Interviewer: The target is a 2OG-Fe(II) oxygenase from Alphaproteobacteria: MTDTTAAGLSPAQLAPRAEAGDMDAALLLARALFNQGKMEESFNWILKAAKDGHPVAATELGLRLVVGNGAPNDPAVGVKWIDAGVKAGFPEAVRWRAVLLAAGIGGPVNFGAALNMLEAAAQSDDPSAQAQLLCIQSCGIRDDATLAEFLNPPAPLLFSESPWVTAAEHVLPEPMCNWWIAAASTRLEKARVHDADAGGRRQDGIRTNSGTGFSILQTDVVMQLCLARIAAATGRPRKWQEAPNVLHYDVGEEYGLHYDFLDPANPHFAEGLAKYGQRRTTALVYLNQNFMEGQTWFESIQKHARTPTGGMIAFDNVLNDGSPDKRTLHAGLPVTLGEKWLLSIWIRDRDQPIL

The starting minibinder is: DDDDDEEFMRRFRRARRRMSRINRARRRDSKEGFATRFVINQLFQRYMRRLFRARENGKFGGDDFFEELLREFMKALGRDREFR

This is the structural model for those sequences.
Amino acid sequence: MTDTTAAGLSPAQLAPRAEAGDMDAALLLARALFNQGKMEESFNWILKAAKDGHPVAATELGLRLVVGNGAPNDPAVGVKWIDAGVKAGFPEAVRWRAVLLAAGIGGPVNFGAALNMLEAAAQSDDPSAQAQLLCIQSCGIRDDATLAEFLNPPAPLLFSESPWVTAAEHVLPEPMCNWWIAAASTRLEKARVHDADAGGRRQDGIRTNSGTGFSILQTDVVMQLCLARIAAATGRPRKWQEAPNVLHYDVGEEYGLHYDFLDPANPHFAEGLAKYGQRRTTALVYLNQNFMEGQTWFESIQKHARTPTGGMIAFDNVLNDGSPDKRTLHAGLPVTLGEKWLLSIWIRDRDQPIL
Amino acid sequence: DDDDDEEFMRRFRRARRRMSRINRARRRDSKEGFATRFVINQLFQRYMRRLFRARENGKFGGDDFFEELLREFMKALGRDREFR
Repeated sequence: MTDTTAAGLSPAQLAPRAEAGDMDAALLLARALFNQGKMEESFNWILKAAKDGHPVAATELGLRLVVGNGAPNDPAVGVKWIDAGVKAGFPEAVRWRAVLLAAGIGGPVNFGAALNMLEAAAQSDDPSAQAQLLCIQSCGIRDDATLAEFLNPPAPLLFSESPWVTAAEHVLPEPMCNWWIAAASTRLEKARVHDADAGGRRQDGIRTNSGTGFSILQTDVVMQLCLARIAAATGRPRKWQEAPNVLHYDVGEEYGLHYDFLDPANPHFAEGLAKYGQRRTTALVYLNQNFMEGQTWFESIQKHARTPTGGMIAFDNVLNDGSPDKRTLHAGLPVTLGEKWLLSIWIRDRDQPIL
Repeated sequence: DDDDDEEFMRRFRRARRRMSRINRARRRDSKEGFATRFVINQLFQRYMRRLFRARENGKFGGDDFFEELLREFMKALGRDREFR
């Protein structure tokens, strides 16, 4: 965008209107300043508009506070500002509050309340909320009993003891798998090698797939239901999950042999390990089956695994004492026909920040 | 046998490529946002799964299977004709 965010007006054109009390202009100015990296000025304008009662500004201010982007990181204050948008009847605020209730941000997890708010947003002409409800209902989630059943999936079956690998079918229903694919398909970026600095050793030989991560503000209630069900299926807390990644493999693409744990002997990882912990478990959900080959390969046991759509392979990257398990060397084998979609979640050993 | 497998795989690959091309064109033409992309993707995944399942089951019931599958997929995507 070379000009402005909306209406073709520049910050220089918006500022006089905002200074004169036009809070629609103040919001547009705040957005333009944010896109220019002028975070303090942007924050001051969006706060002014929110304090004046502008519901869109209150909602956006709240979202900034939840993640600490263009505002201090303060989720509790952030939810209060989003609640102001809810009180003013802004449907997007209702939908965002639903996401935060589902994710347990600003309070405990409450999917029942999240679904009720999602219904309210859908009734107020939010097409995203309407699509989310359609997807959720097509998966058989219709009331508290079916919601509780969804959040309590069957235990996985043992595939290997050493490394510890389990597999389960039907962890995600097909509509939810398709939901992740649709969301990821416009956001894919080619994979990058993780060890680019002078202190690290490259672990992967070849990585030619693509992928995209989903931060909290890139998720919805459908995704939060999926993440909660995966947490239950792995027996690991939802709050230990890093942001999920969707991986995509075209014909000939692969993800060569690598480890998921962060090597404690590599000083590049020392700060992250101290602050965020080790990647204790990896969960992989196969989002489709429209491909040939492309299995998950475990080098130490000379076996590969693949599940039907919505199935999960999960493995522990560490031994009981928390040290890395080098028997988890694994690969995504080359796809020889079609395309593969995989949901990948790294699960740490402690609560992760919202960001 | 090997000759039947090769002919089947040629038809399979052709059908798969056509479905993929139609899907990309339909997604690129959509300006209705995520909800429409989700519906289009659901249809694409459903019909592609039928294609791959037919491969797993071996030979089809007739020469028209691939063309009929493609026709059904295109009709499902044609919201003004099939889904009114």

Designer: Every structure and outcome here is computed, with no experiment behind it.

Interviewer: In the first trial, is the binder mutation S20T a gain, a loss or neutral?

Designer: A predicted gain, so it becomes the working design. Neither serine nor threonine at this helix 1 position steadily touches the target, so any effect is probably indirect. The target's L337 trades the binder's F12 for D5 and F8, while the binder's Q42 loses its hydrogen bond to target N178.

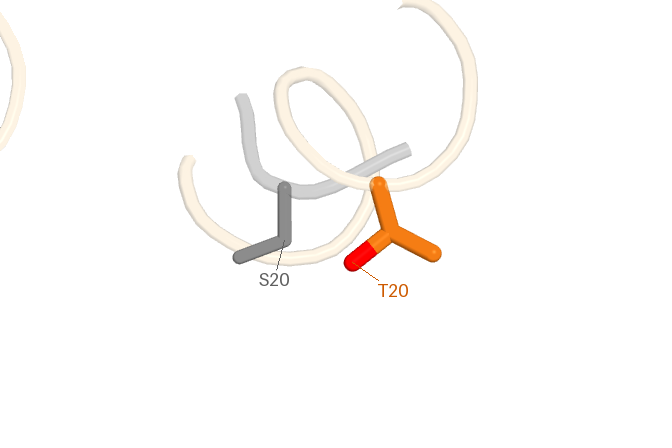
S20T, with the old binder laid onto the new pose, shows the old side chain gray and the new one orange, with no target residue (otherwise blue) near enough to draw. Dashes in these pictures mark polar contacts in a single prediction; the text follows the consensus of the predictions, so the two can differ.

Interviewer: Should F8Q+F34E go into affinity maturation?

Designer: No, predicted binding falls sharply, and no reliable pose emerges. The binder's F8 lay against target L337 and G338, and its F34, in helix 2, against target W179, A182 and A183. Both rings give way to polar groups, and this trial cannot separate their effects.

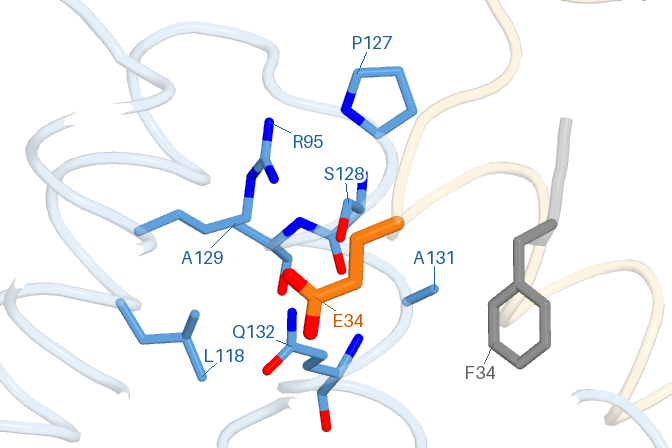
F34E is overlaid on the earlier pose, near target residues including L118, P127 and A131.

Interviewer: How would a binder carrying R16V+N41Q fare?

Designer: Likely better, and both mutations join S20T in the working design. In helix 1, R16 formed salt bridges with target D250 and E339, whereas valine makes a hydrophobic contact with target L337. In helix 2, N41 hydrogen-bonded to the backbone of target N178 and touched I181 and A182. The longer glutamine still bonds to N178 and rests against it and I181.

The pose shifts, bringing the binder's F12 and R13 onto L337 in place of D5 and F8, and its T20 onto E339. Neither mutation can be credited alone.

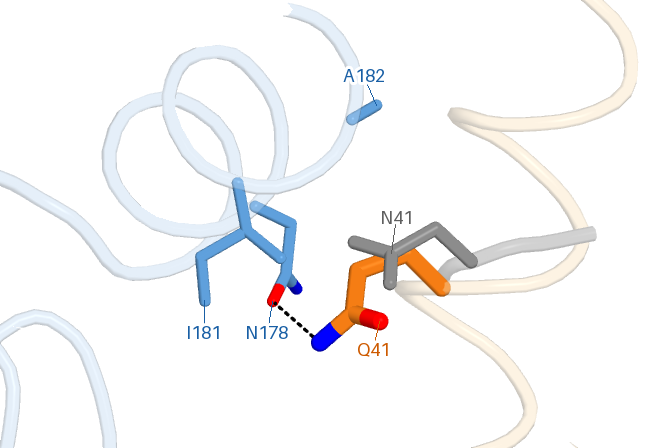
N41Q is shown with target N178, I181 and A182.

Interviewer: How would you label F34E+M48Y?

Designer: A large predicted loss, with no dependable pose. The binder's F34 covered a nonpolar patch, and its M48, further along helix 2, rested on target N290. Added charge at one site or added bulk at the other could be responsible.

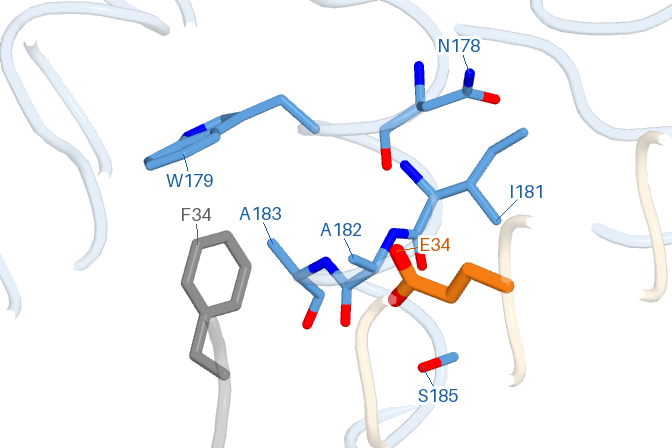
F34E is superimposed on the earlier pose, near target residues including W179, A182 and A183.

Interviewer: Is M48Y alone worth taking forward?

Designer: No, it is expected to weaken binding greatly. Tyrosine still meets target N290, but the pose moves and the binder's R24 loses its salt bridge to target E339. A rigid ring may fit poorly where flexible methionine can adapt.

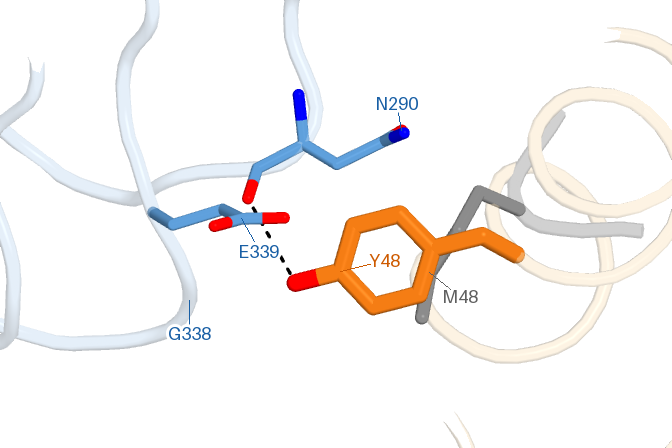
M48Y is shown with target N290, G338 and E339.

Interviewer: How would R13K+M48Y compare with the working design?

Designer: Likely far worse. In helix 1, R13 leaned on target L337, but lysine finds no steady partner. Y48 stays on target N290, while the binder's T20 and R24 both let go of target E339. Since M48Y is costly alone, the lysine's share is unclear.

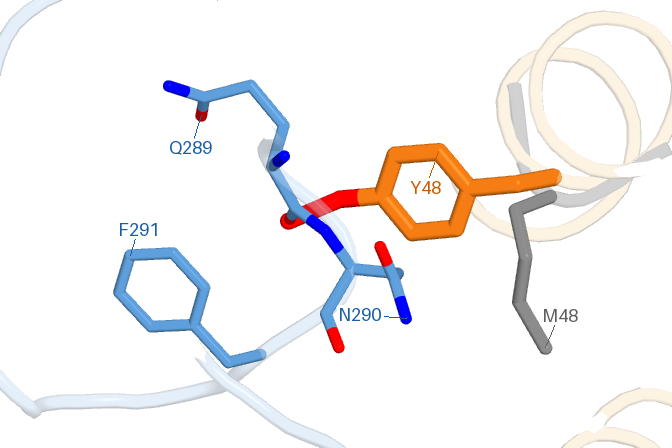
M48Y is shown with target Q289, N290 and F291.

Interviewer: Is E32D+F34E a gain, a loss or neutral?

Designer: A large computed loss. Binder loop position 32 has no lasting target contact with either acidic side chain. E34 makes none of phenylalanine's contacts, and the binder adopts a different pose, which points toward position 34.

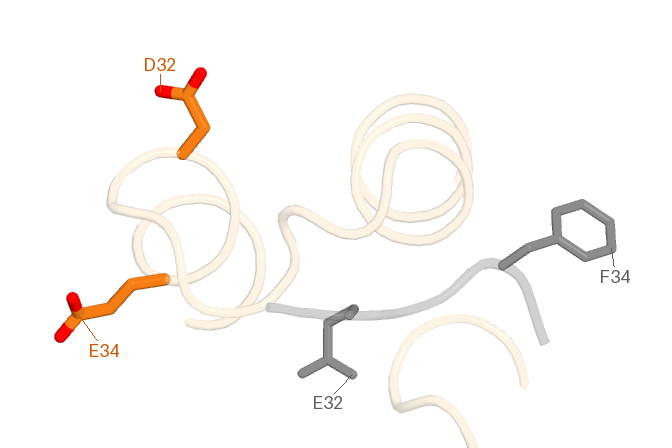
E32D+F34E is shown with the old binder laid onto the new pose and no target residue within drawing range.

Interviewer: Should R13K+F34E go into maturation?

Designer: No, modelled binding drops steeply, and the binder cannot be placed with confidence. Lysine keeps the charge of R13, which touched target L337. Replacing the ring beside target W179 with a carboxylate is the more drastic change.

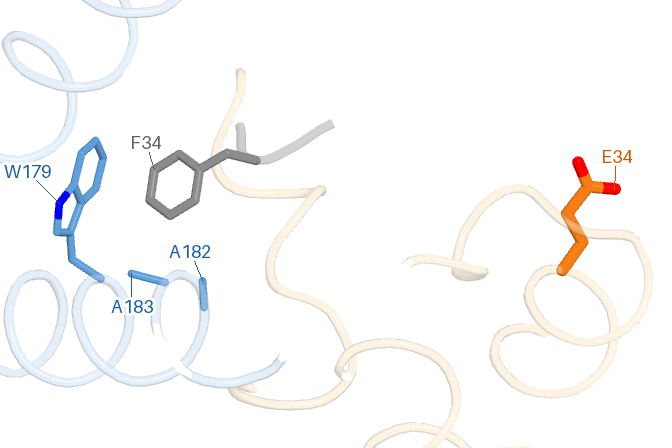
F34E is overlaid on the earlier pose beside target W179, A182 and A183.

Interviewer: How would the binder do with R13V+F44Q?

Designer: Likely about the same, so the working design stands. Valine touches target L337 as arginine did, suggesting that this contact needs only a hydrocarbon surface. In helix 2, F44 merely grazed target N290 and E339, and glutamine has no steady contact. The binder's Q45 picks up target E174 and N178, while its R24 loses the salt bridge to E339.

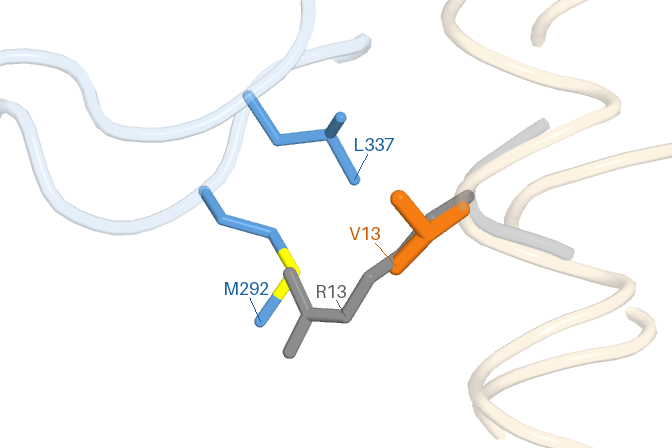
R13V is shown with target M292 and L337.

Interviewer: What label does K31A+M48Y get?

Designer: A large predicted loss. In the binder's loop, K31 had no stable partner, while alanine reaches target P127 and S128. Y48 keeps methionine's contact with target N290 and adds a hydrogen bond to the neighbouring Q289 backbone. But the pose shifts, and the binder's F12, R13 and V16 all leave target L337. The new contacts apparently cannot make up for that.

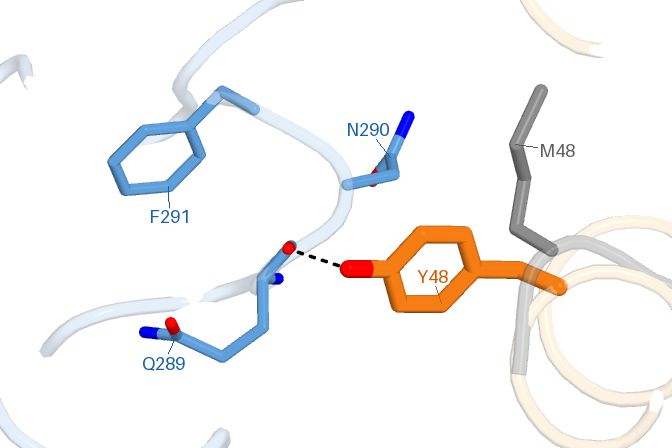
M48Y is drawn beside target Q289, N290 and F291.

Interviewer: Would you advance F34E by itself?

Designer: No, predicted binding suffers badly, and no credible pose remains. This mutation alone is enough to do that. Phenylalanine suits the target's tryptophan and two alanines, whereas glutamate would probably have to shed water there with no positive charge to compensate.

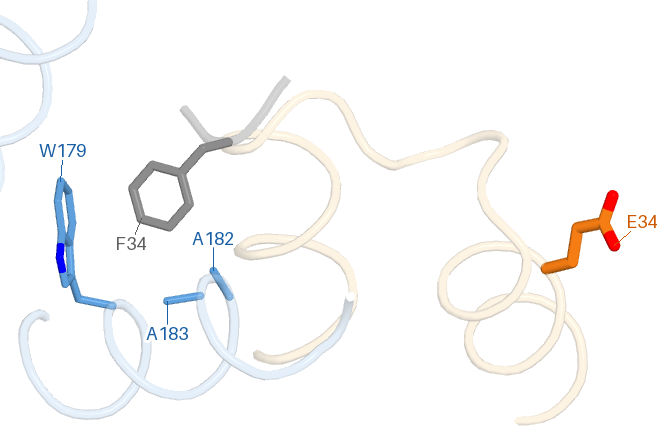
F34E is laid over the earlier pose with target W179, A182 and A183.

Interviewer: How would D2E fare?

Designer: Likely on par, and it is not kept. Both side chains are acidic, and neither engages the target from the start of helix 1. The binder's Q45 gains a contact with target N178, to no evident benefit.

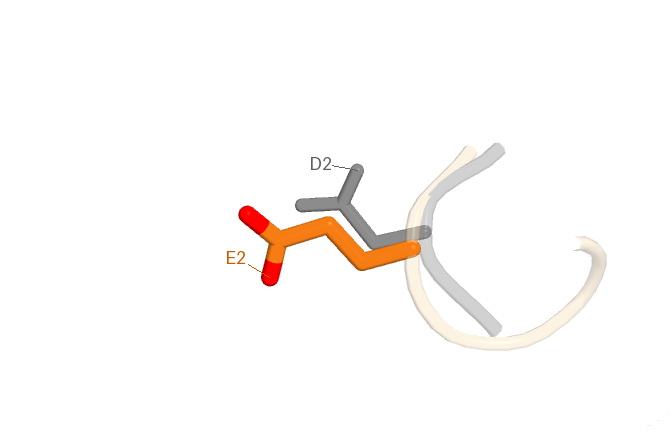
D2E is shown with no target residue close enough to draw.

Interviewer: Gain, loss or neutral for F34Q?

Designer: A large predicted loss, without a trustworthy pose. Glutamine is uncharged, so glutamate's charge cannot be the whole story. The patch at target W179, A182 and A183 seems to need a broad hydrophobic face.

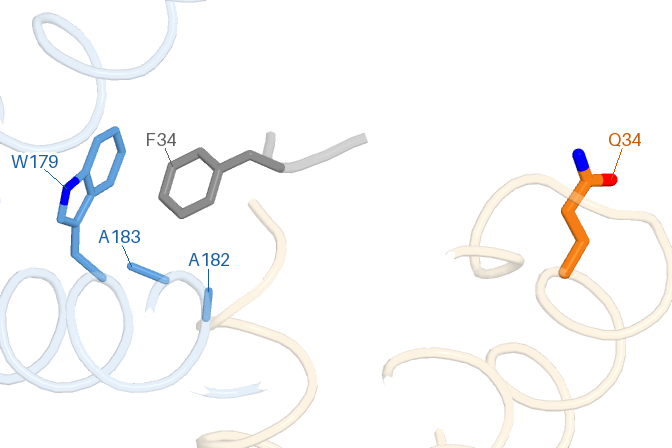
F34Q is superimposed on the earlier pose with target W179, A182 and A183.

Interviewer: Should R27P+F52L go into maturation?

Designer: No, binding is expected to be much weaker. In helix 1, R27 touched target S185 and paired with E339; proline does neither and may distort the helix. In helix 2, F52 lay across target N290 and F291, while the smaller leucine meets Q289 instead. The pose shifts, pulling the binder's F12, R13 and V16 off target L337. Either mutation could be the cause.

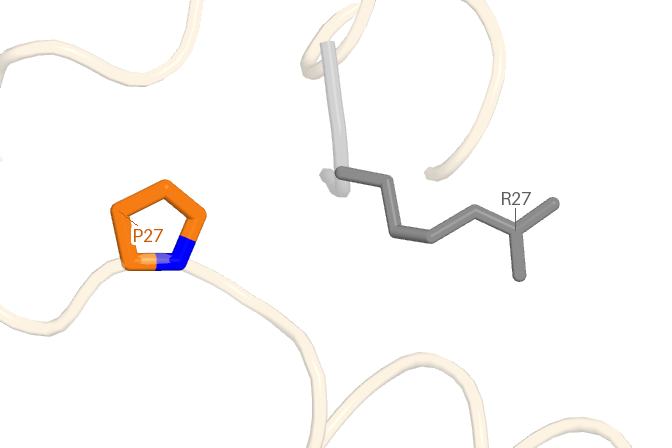
R27P is shown with the old binder laid onto the new pose and no target residue near enough to draw.

Interviewer: How would a binder with F34H+R37Q compare?

Designer: Likely far worse, with no convincing pose. Histidine keeps a ring at position 34, but a smaller, more polar one. One helical turn away, R37 hydrogen-bonded to the backbone of target A182 and touched T186, which the shorter glutamine may not reach. Their effects cannot be separated.

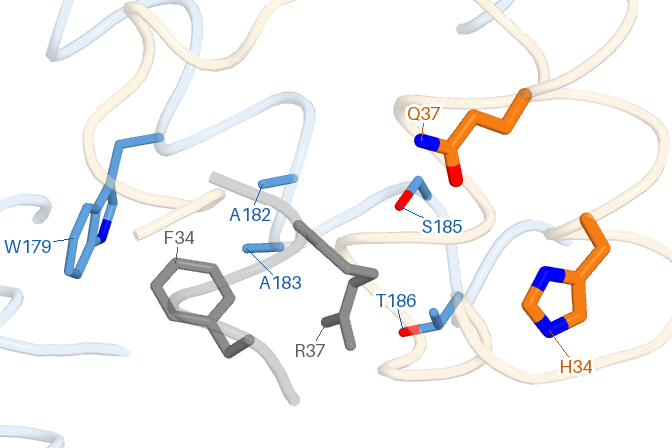
F34H+R37Q is overlaid on the earlier pose with target W179, A182, A183, S185 and T186.

Interviewer: Which design comes out best overall?

Designer: The one carrying R16V+S20T+N41Q, predicted to be far better than the start, with a confidently modelled interface. Its sequence is: DDDDDEEFMRRFRRAVRRMTRINRARRRDSKEGFATRFVIQQLFQRYMRRLFRARENGKFGGDDFFEELLREFMKALGRDREFR

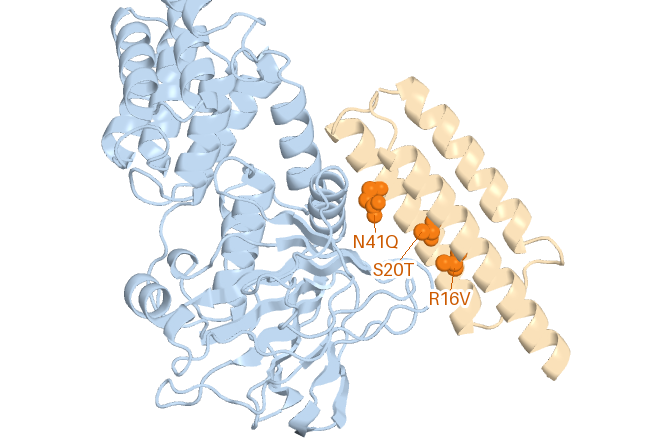
The whole complex shows the target pale blue, the binder pale orange and the changed side chains as orange spheres.

Interviewer: What does this target want from a binder?

Designer: The predictions favor hydrophobic contact around the target's W179 helix, through phenylalanine at binder position 34, with F38 alongside. Glutamine at binder position 41 supplies a hydrogen bond to target N178, and flexible methionine at 48 suits target N290. In helix 1, F12, R13 and V16 cover target L337, and T20 meets target E339.

The best model also pairs the binder's R24, R27 and R49 with the target's acidic D250, E339 and E174, and keeps the binder's R37 and F52 in contact, though none of these is tested alone. Binder positions 2, 13 and 44 appear to tolerate some change. The predictions argue against polar or charged residues at 34, tyrosine at 48, and combining proline at 27 with leucine at 52.